Target: a HEAT repeat domain-containing protein from Cyanophyceae.

Target sequence: MDSQTQNNYAPEKNQTLSEAAAEIQQLLKQLEQSNPNATDLEKTAFVNIAIPASTKQRLLSALESGGKEALRELLDNPYVNVGMAIVEGWQNP

Starting binder: SRFLRIYNKLMRRIKRVDPSLPESKRRAMAASVAIEVNRAVGAGTEEGVKEMVRNARRIAREQFGLSESIVRRILRVVREIYAEEAAIAAAAQ

Structure prediction before any mutation:
């Protein structure tokens, strides 16, 4: 089976990154609606609490072999920088 | 932490108020409301409490579409959690 995809990752890894990006972005959009003046610390706390633990673990496993740039491309403005900062905080606690 | 304690109390007590609310929505609502309760406890003012109640009502009613009767019960829970956490904060001074 050809292992090549849009960015050299297995299809399951790409689906995992896409699903995780969507969940992070959905949480940030929900927070923007409920708490429009949330600080970056509050955004981080919110996502850390509200994200399903399974999503967090699958994302971190998928990122063990790289793929941060693919994740960054899956997040829309204006969520990309805060979303990446949150994920990077998970990798480097 | 105070935020996590407030969030966990909200998760349990909202479940009792509205068991039909899906867990994903309960999690997002509880985290958003926890931000408001935590801010109110930190501020320690009557104005902060009024803002907490106003924002919690808006989140539950407008963003999550809960009925007026359910929202009233959630606001009672919010005030109870505020009082509990304010007492903890005062004892720590």
């Amino acid at each position: 089976m050809d292992s090549q995809t849009q960015n050299n990752y297995a299809p399951e890894k790409n689906q995992t990154l896409s699903e995780a990006a969507a969940e992070i972005q959905q949480l940030l959009k929900q927070l923007e609606q409920s708490n429009p003046n949330a600080t970056d610390l509050e955004k981080t706390a919110f996502v850390n609490i509200a994200i399903p633990a399974s999503t967090k673990q699958r994302l971190l496993s998928a990122l063990e072999s790289g793929g941060k740039e693919a994740l960054r491309e899956l997040l829309d403005n204006p969520y990309v920088n805060v979303g990446m900062a949150i994920v990077e905080g998970w990798q480097n606690p | 932490s105070r935020f996590l304690r407030i969030y966990n109390k909200l998760m349990r007590r909202i479940k009792r108020v509205d068991p039909s609310l899906p867990e994903s929505k309960r999690r997002a609502m509880a985290a958003s409301v926890a931000i408001e309760v935590n801010r109110a406890v930190g501020a320690g003012t009557e104005e902060g409490v009024k803002e907490m109640v106003r924002n919690a009502r808006r989140i539950a009613r407008e963003q999550f579409g809960l009925s007026e009767s359910i929202v009233r019960r959630i606001l009672r829970v919010v005030r109870e959690i505020y009082a509990e956490e304010a007492a903890i904060a005062a004892a720590a001074q």

All structures and binding outcomes here are computer predictions, not measurements.

## Variant 1: Y7->F

Q: Binder Y7, in helix 1, rests against target I49. How would predicted binding shift with Y7->F?

A: It would probably strengthen, and this variant becomes the parent. F7 keeps the I49 contact. A ring without the hydroxyl may better suit that nonpolar neighbor.

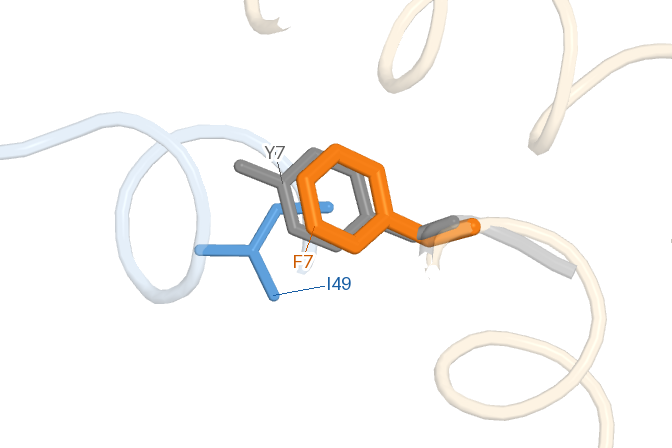
Y7->F beside target I49, with the old side chain gray, the new one orange and target residues blue. Each close-up shows one of several predicted models, with close polar atoms joined by dashes; the description keeps to bonds found in a majority of the models.

## Variant 2: Q63->R

Q: Binder Q63, in helix 3, lies against target Q33 and S34. Does Q63->R weaken predicted binding?

A: Yes, so the parent stays. R63 retains both neighbors and adds a hydrogen bond to Q33, so the contacts do not explain the loss.

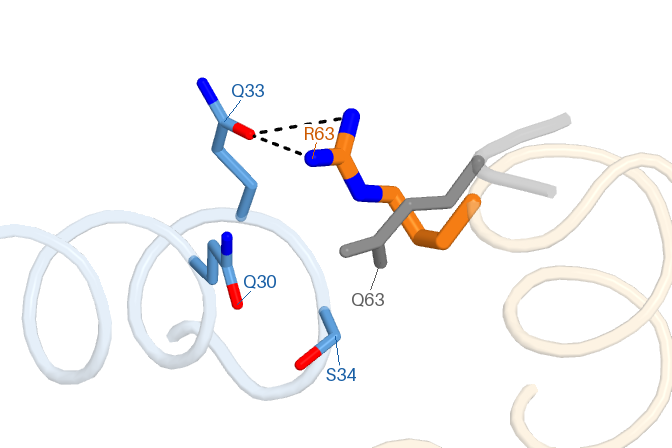
Q63->R with target Q30, Q33 and S34.

## Variant 3: F3->Y, M29->L, I59->F

Q: Binder F3 (helix 1) meets target A45 and I49, M29 (helix 2) grazes target Q30, and I59 (helix 3) meets target S34. Is F3->Y with M29->L and I59->F a predicted upgrade or downgrade?

A: A large downgrade, which is discarded. No reliable complex emerges, and the loss cannot be pinned on any one mutation.

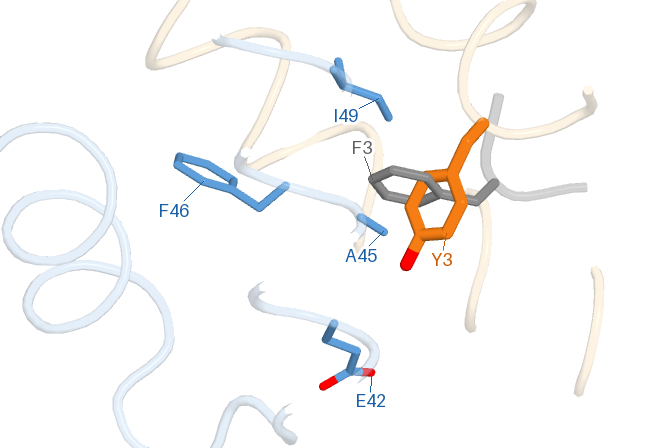
F3->Y with target E42, A45, F46 and I49.

## Variant 4: A28->L

Q: Binder A28, in helix 2, makes a backbone hydrogen bond to target Q30. How would predicted binding shift with A28->L?

A: It would probably strengthen, and the mutation joins the parent. The hydrogen bond gives way to light contacts with target L27, Q30, F46 and A50. Leucine plausibly reaches into a largely hydrophobic patch that alanine leaves unfilled.

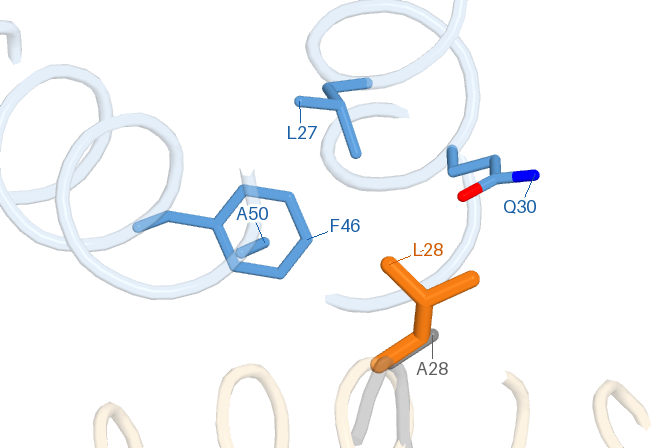
A28->L with target L27, Q30, F46 and A50.

## Variant 5: I59->A

Q: Binder I59 sits against target S34. Does I59->A weaken predicted binding?

A: Yes, greatly, and the parent stays. A59 only brushes S34. Binder S32 loses its backbone hydrogen bond to target N35, though binder R27 gains a bond to the backbone of target I49. Isoleucine's bulk may brace this region.

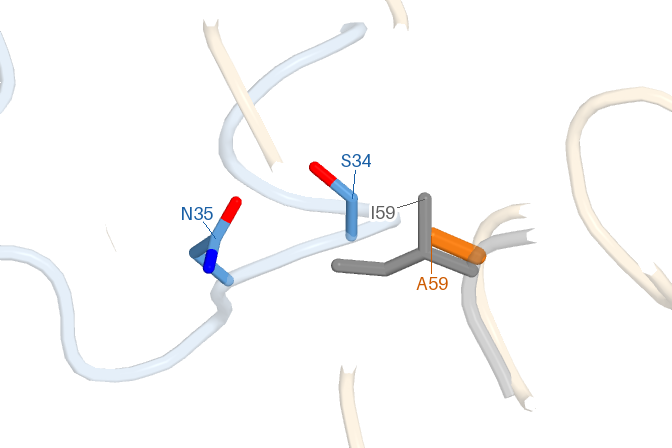
I59->A with target S34 and N35.

## Variant 6: Q63->E

Q: In this parent, binder Q63 touches target S34 and hydrogen-bonds to its backbone. Is Q63->E a predicted upgrade or downgrade?

A: A downgrade, so the parent keeps glutamine. E63 lies against target Q33 and S34 and still hydrogen-bonds to S34. These contacts offer no clear reason for the decline.

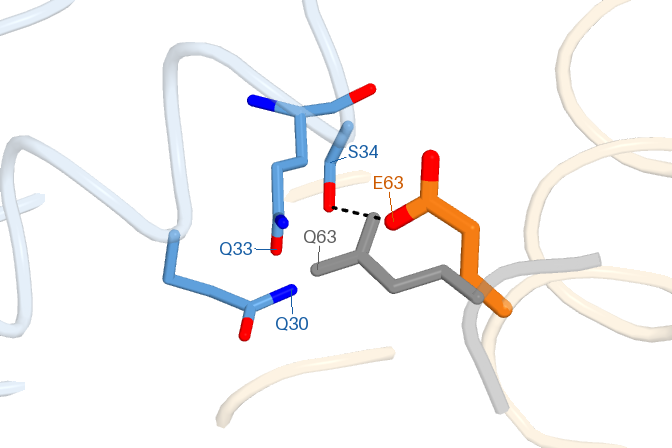
Q63->E with target Q30, Q33 and S34.

## Variant 7: S32->Y

Q: Binder S32, in helix 2, hydrogen-bonds to target S34 and, through backbone, to N35. How would predicted binding shift with S32->Y?

A: It would likely weaken sharply, and the mutation is dropped. The binder has no dependable placement. Tyrosine is probably too large for a position so close to the target.

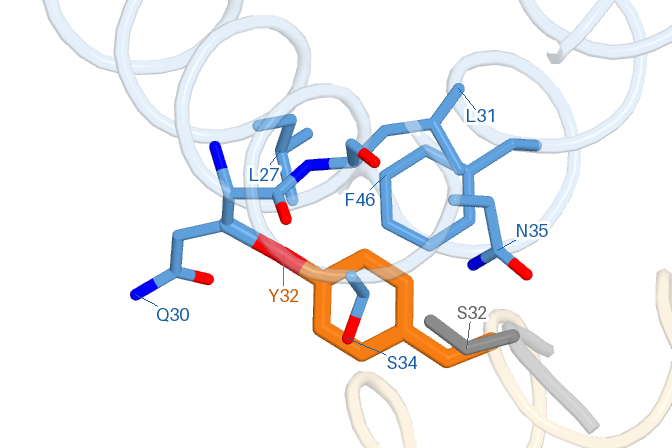
S32->Y with target L27, Q30, L31, S34, N35 and F46.

## Variant 8: R58->S

Q: Binder R58, in helix 3, hydrogen-bonds to the backbone of target Q33 and S34. Does R58->S weaken predicted binding?

A: Yes, and arginine stays. S58 makes no lasting contact with the target. It is presumably too short to reach the backbone carbonyls at the end of that target helix.

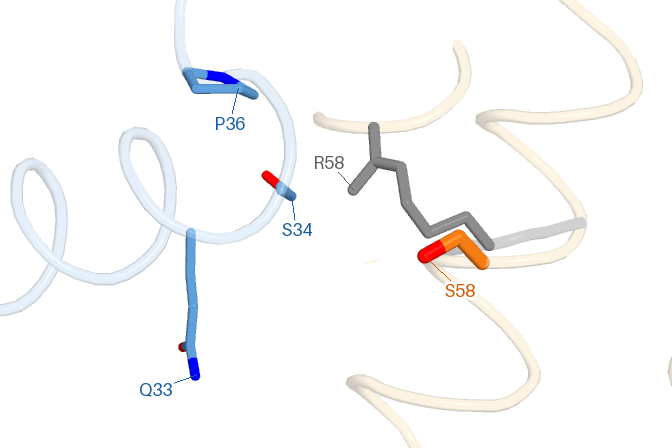
R58->S with target Q33, S34 and P36.

## Variant 9: F3->E, L28->E, Y82->L

Q: Binder F3 meets target A45 and I49, L28 brushes target L27, Q30, F46 and A50, and Y82 (helix 4) has no consistent target contact. Is F3->E with L28->E and Y82->L a predicted upgrade or downgrade?

A: A steep downgrade, leaving the parent in place. No convincing complex forms. Charges beside hydrophobic surface could be costly, but no mutation is tested separately.

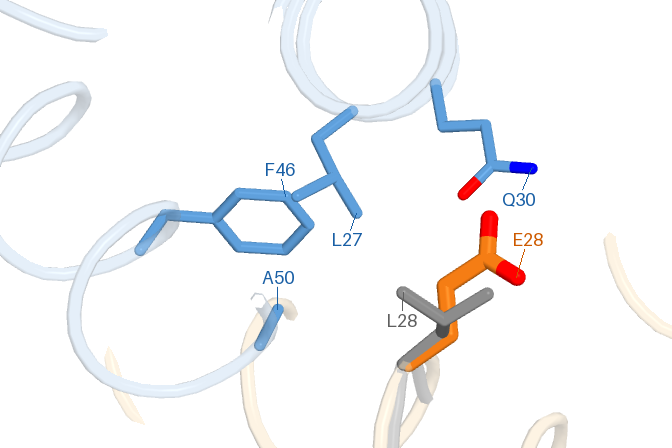
L28->E, overlaid on the parent's pose, with target L27, Q30, F46 and A50.

## Variant 10: L4->Q, R27->Y, Q63->L

Q: Binder L4 (helix 1) grazes target I49, R27 (helix 2) rests against target A50, and Q63 touches and hydrogen-bonds to target S34. How would predicted binding shift with L4->Q, R27->Y and Q63->L?

A: It would likely weaken, so none is kept. Q4 meets I49, and Y27 keeps A50 while bonding to the I49 backbone. L63 contacts target Q33 and S34 without a hydrogen bond, and binder R39 loses its bond to the backbone of target N37. The lost bonds may outweigh the gains, though the mutations cannot be judged individually.

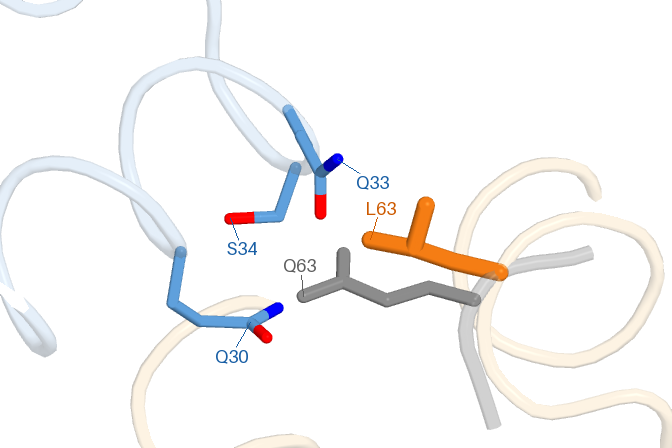
Q63->L with target Q30, Q33 and S34.

## Variant 11: F3->P, L4->A, Q63->E

Q: Binder F3 meets target A45 and I49, L4 grazes I49, and Q63 touches and hydrogen-bonds to target S34. Do F3->P, L4->A and Q63->E together weaken predicted binding?

A: No, they strengthen it, and all three enter the parent. P3 meets target F46, A4 sits against I49, and E63 contacts target Q33 and S34, hydrogen-bonding to the latter. Binder F7, R27 and L28 gain contacts with target A50, P52 and Q26, respectively, while binder A31 loses F46 and binder I35 loses target E42.

Q63->E alone was unfavorable in the same parent, so the gain probably depends on the helix 1 changes or on the combination. Smaller side chains there may let the binder settle more snugly.

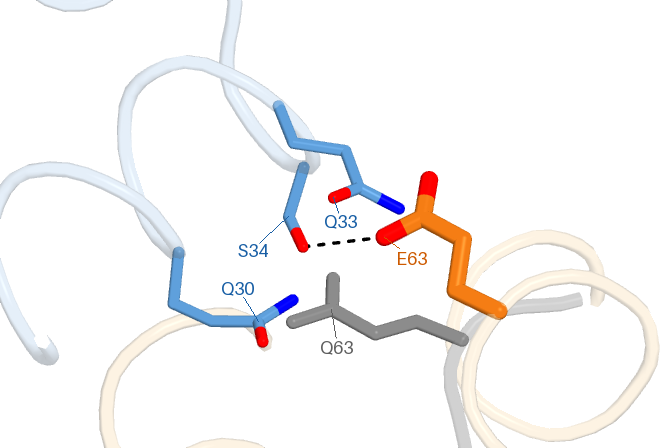
Q63->E with target Q30, Q33 and S34.

## Variant 12: F7->Q

Q: Binder F7 now covers target I49 and A50. Is F7->Q a predicted upgrade or downgrade?

A: A large downgrade, and F7 stays. The docking becomes uncertain. Since phenylalanine also outdid tyrosine, this spot appears to prefer a nonpolar side chain.

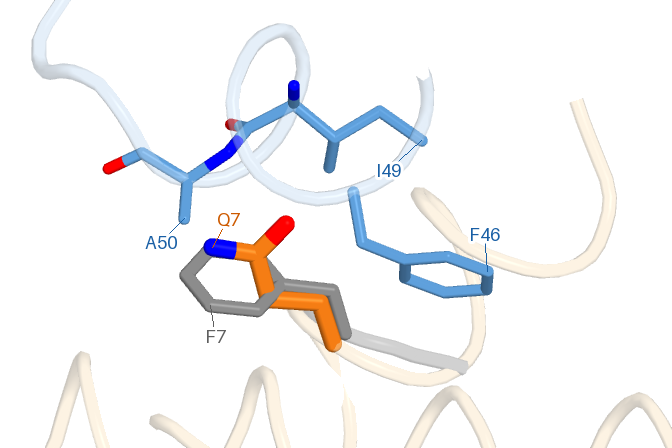
F7->Q, overlaid on the parent's pose, with target F46, I49 and A50.

## Variant 13: S32->D

Q: Binder S32 retains its backbone hydrogen bond to target N35. How would predicted binding shift with S32->D?

A: It would likely weaken greatly, so serine stays. D32 hydrogen-bonds to target Q30 and S34 and touches F46, but the binder shifts. Binder A31 regains F46, while binder P3, A4 and F7 lose target F46, I49 and A50, respectively. As with tyrosine, the site seems unable to accommodate more than serine, and aspartate's charge may add to the cost.

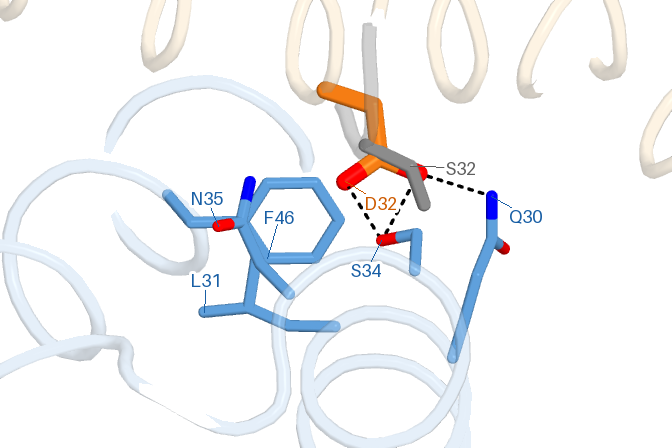
S32->D with target Q30, L31, S34, N35 and F46.

## Variant 14: L28->Q, I35->K, E36->G

Q: In binder helix 2, L28 contacts target Q26, L27 and Q30, I35 contacts target L31, N35 and F46, and E36 hydrogen-bonds to target N35. Do L28->Q, I35->K and E36->G weaken predicted binding?

A: Yes, severely, and the parent stands. No trustworthy arrangement is found. Lost hydrophobic packing, a lost hydrogen bond and glycine's tendency to loosen helices could each contribute.

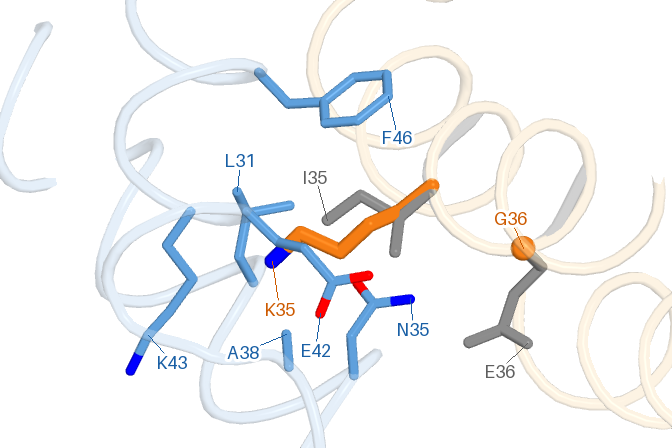
I35->K and E36->G, overlaid on the parent's pose, with target L31, N35, A38, E42, K43 and F46.

## Variant 15: N38->M

Q: Binder N38, in helix 2, leans on target F46. Is N38->M a predicted upgrade or downgrade?

A: Neither; it is a sideways move and is not adopted. M38 keeps F46, and binder I35 picks up target A38. Polarity may matter little at position 38.

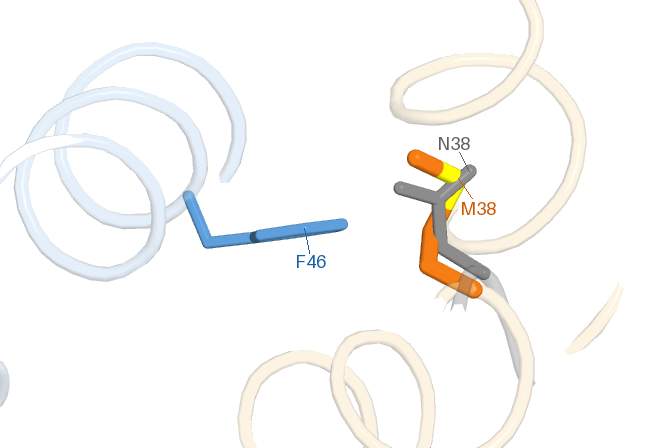
N38->M beside target F46.

## Variant 16: R39->N

Q: Binder R39, in helix 2, forms a salt bridge with target E42 and hydrogen-bonds to the backbone of target N37. How would predicted binding shift with R39->N?

A: It would likely fall steeply, and R39 is retained. The complex is no longer well defined. Short, neutral asparagine cannot form the salt bridge and probably cannot reach the loop.

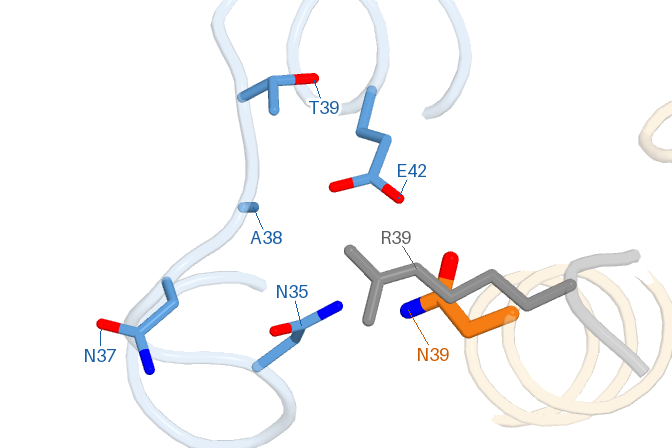
R39->N with target N35, N37, A38, T39 and E42.

## Variant 17: L28->W, S32->F, F64->N

Q: Binder L28 contacts target Q26, L27 and Q30, S32 has a backbone hydrogen bond to target N35, and F64 (helix 3) rests against Q30. Do L28->W, S32->F and F64->N weaken predicted binding?

A: Yes, drastically, and all are discarded. The binder finds no credible position. Crowding at position 32 would fit the tyrosine result, but the other mutations may share the blame.

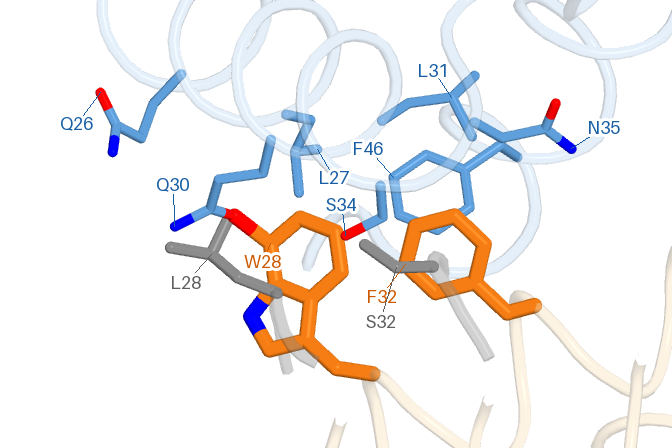
S32->F and L28->W with target Q26, L27, Q30, L31, S34, N35 and F46.

## Variant 18: A34->V

Q: Binder A34, in helix 2, sits against target F46. Is A34->V a predicted upgrade or downgrade?

A: A large downgrade, so alanine stays. V34 still meets F46, but binder A4 loses target I49. The branched side chain may wedge the surfaces apart, and valine also suits helices less well.

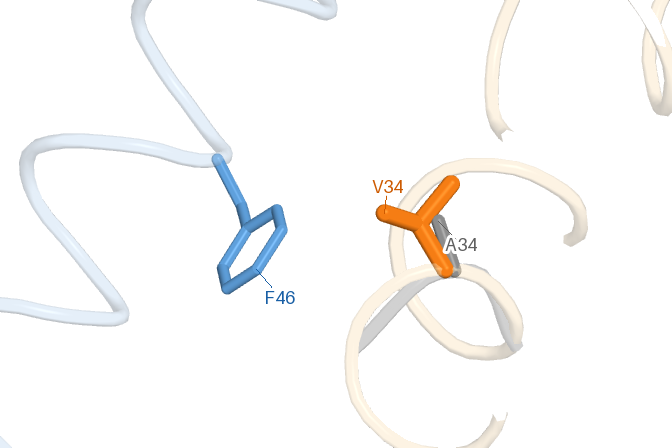
A34->V beside target F46.

## Variant 19: I59->D

Q: Binder I59 still lies against target S34. How would predicted binding shift with I59->D?

A: It would likely weaken greatly, and the parent is unchanged. No reliable bound structure results. Like alanine, aspartate lacks isoleucine's hydrophobic bulk, and it may also bury a charge.

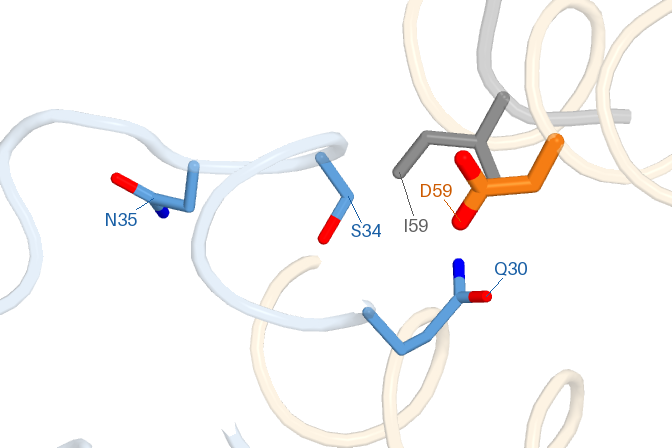
I59->D with target Q30, S34 and N35.

## What the target wants

The best design is variant 11, carrying F3->P, L4->A, Y7->F, A28->L and Q63->E. It has a confidently modelled interface and is predicted to bind far better than the starting binder.

Final sequence: SRPARIFNKLMRRIKRVDPSLPESKRRLMAASVAIEVNRAVGAGTEEGVKEMVRNARRIAREEFGLSESIVRRILRVVREIYAEEAAIAAAAQ

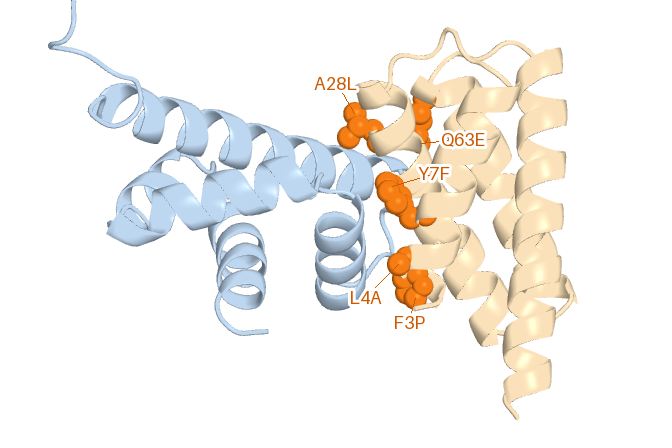
The final complex, with the target pale blue, the binder pale orange and side chains that differ from the start as orange spheres.

The predictions favor nonpolar cover for the target's helices: binder F7 on target I49 and A50, and binder L28 by target Q26, L27 and Q30. Binder I35 meets target L31, N35 and F46, though it was never mutated alone. Around target F46 and I49, binder A34 is best kept small, and the compact P3 and A4 are favored as a set with E63. Binder position 38 accepts asparagine or methionine.

Along target Q33 to E42, the predictions favor long, positive side chains: binder R39 for E42 and the N37 backbone, and binder R58 for the S34 backbone. They also favor small, neutral binder S32 by target N35 and hydrophobic binder I59 against target S34.

They argue against polar groups at binder position 7, added bulk at 32 or 34, aspartate at 32 or 59, and shorter side chains at 39, 58 or 59. An extra hydrogen bond, as with R63 or D32, is no assurance of stronger predicted binding.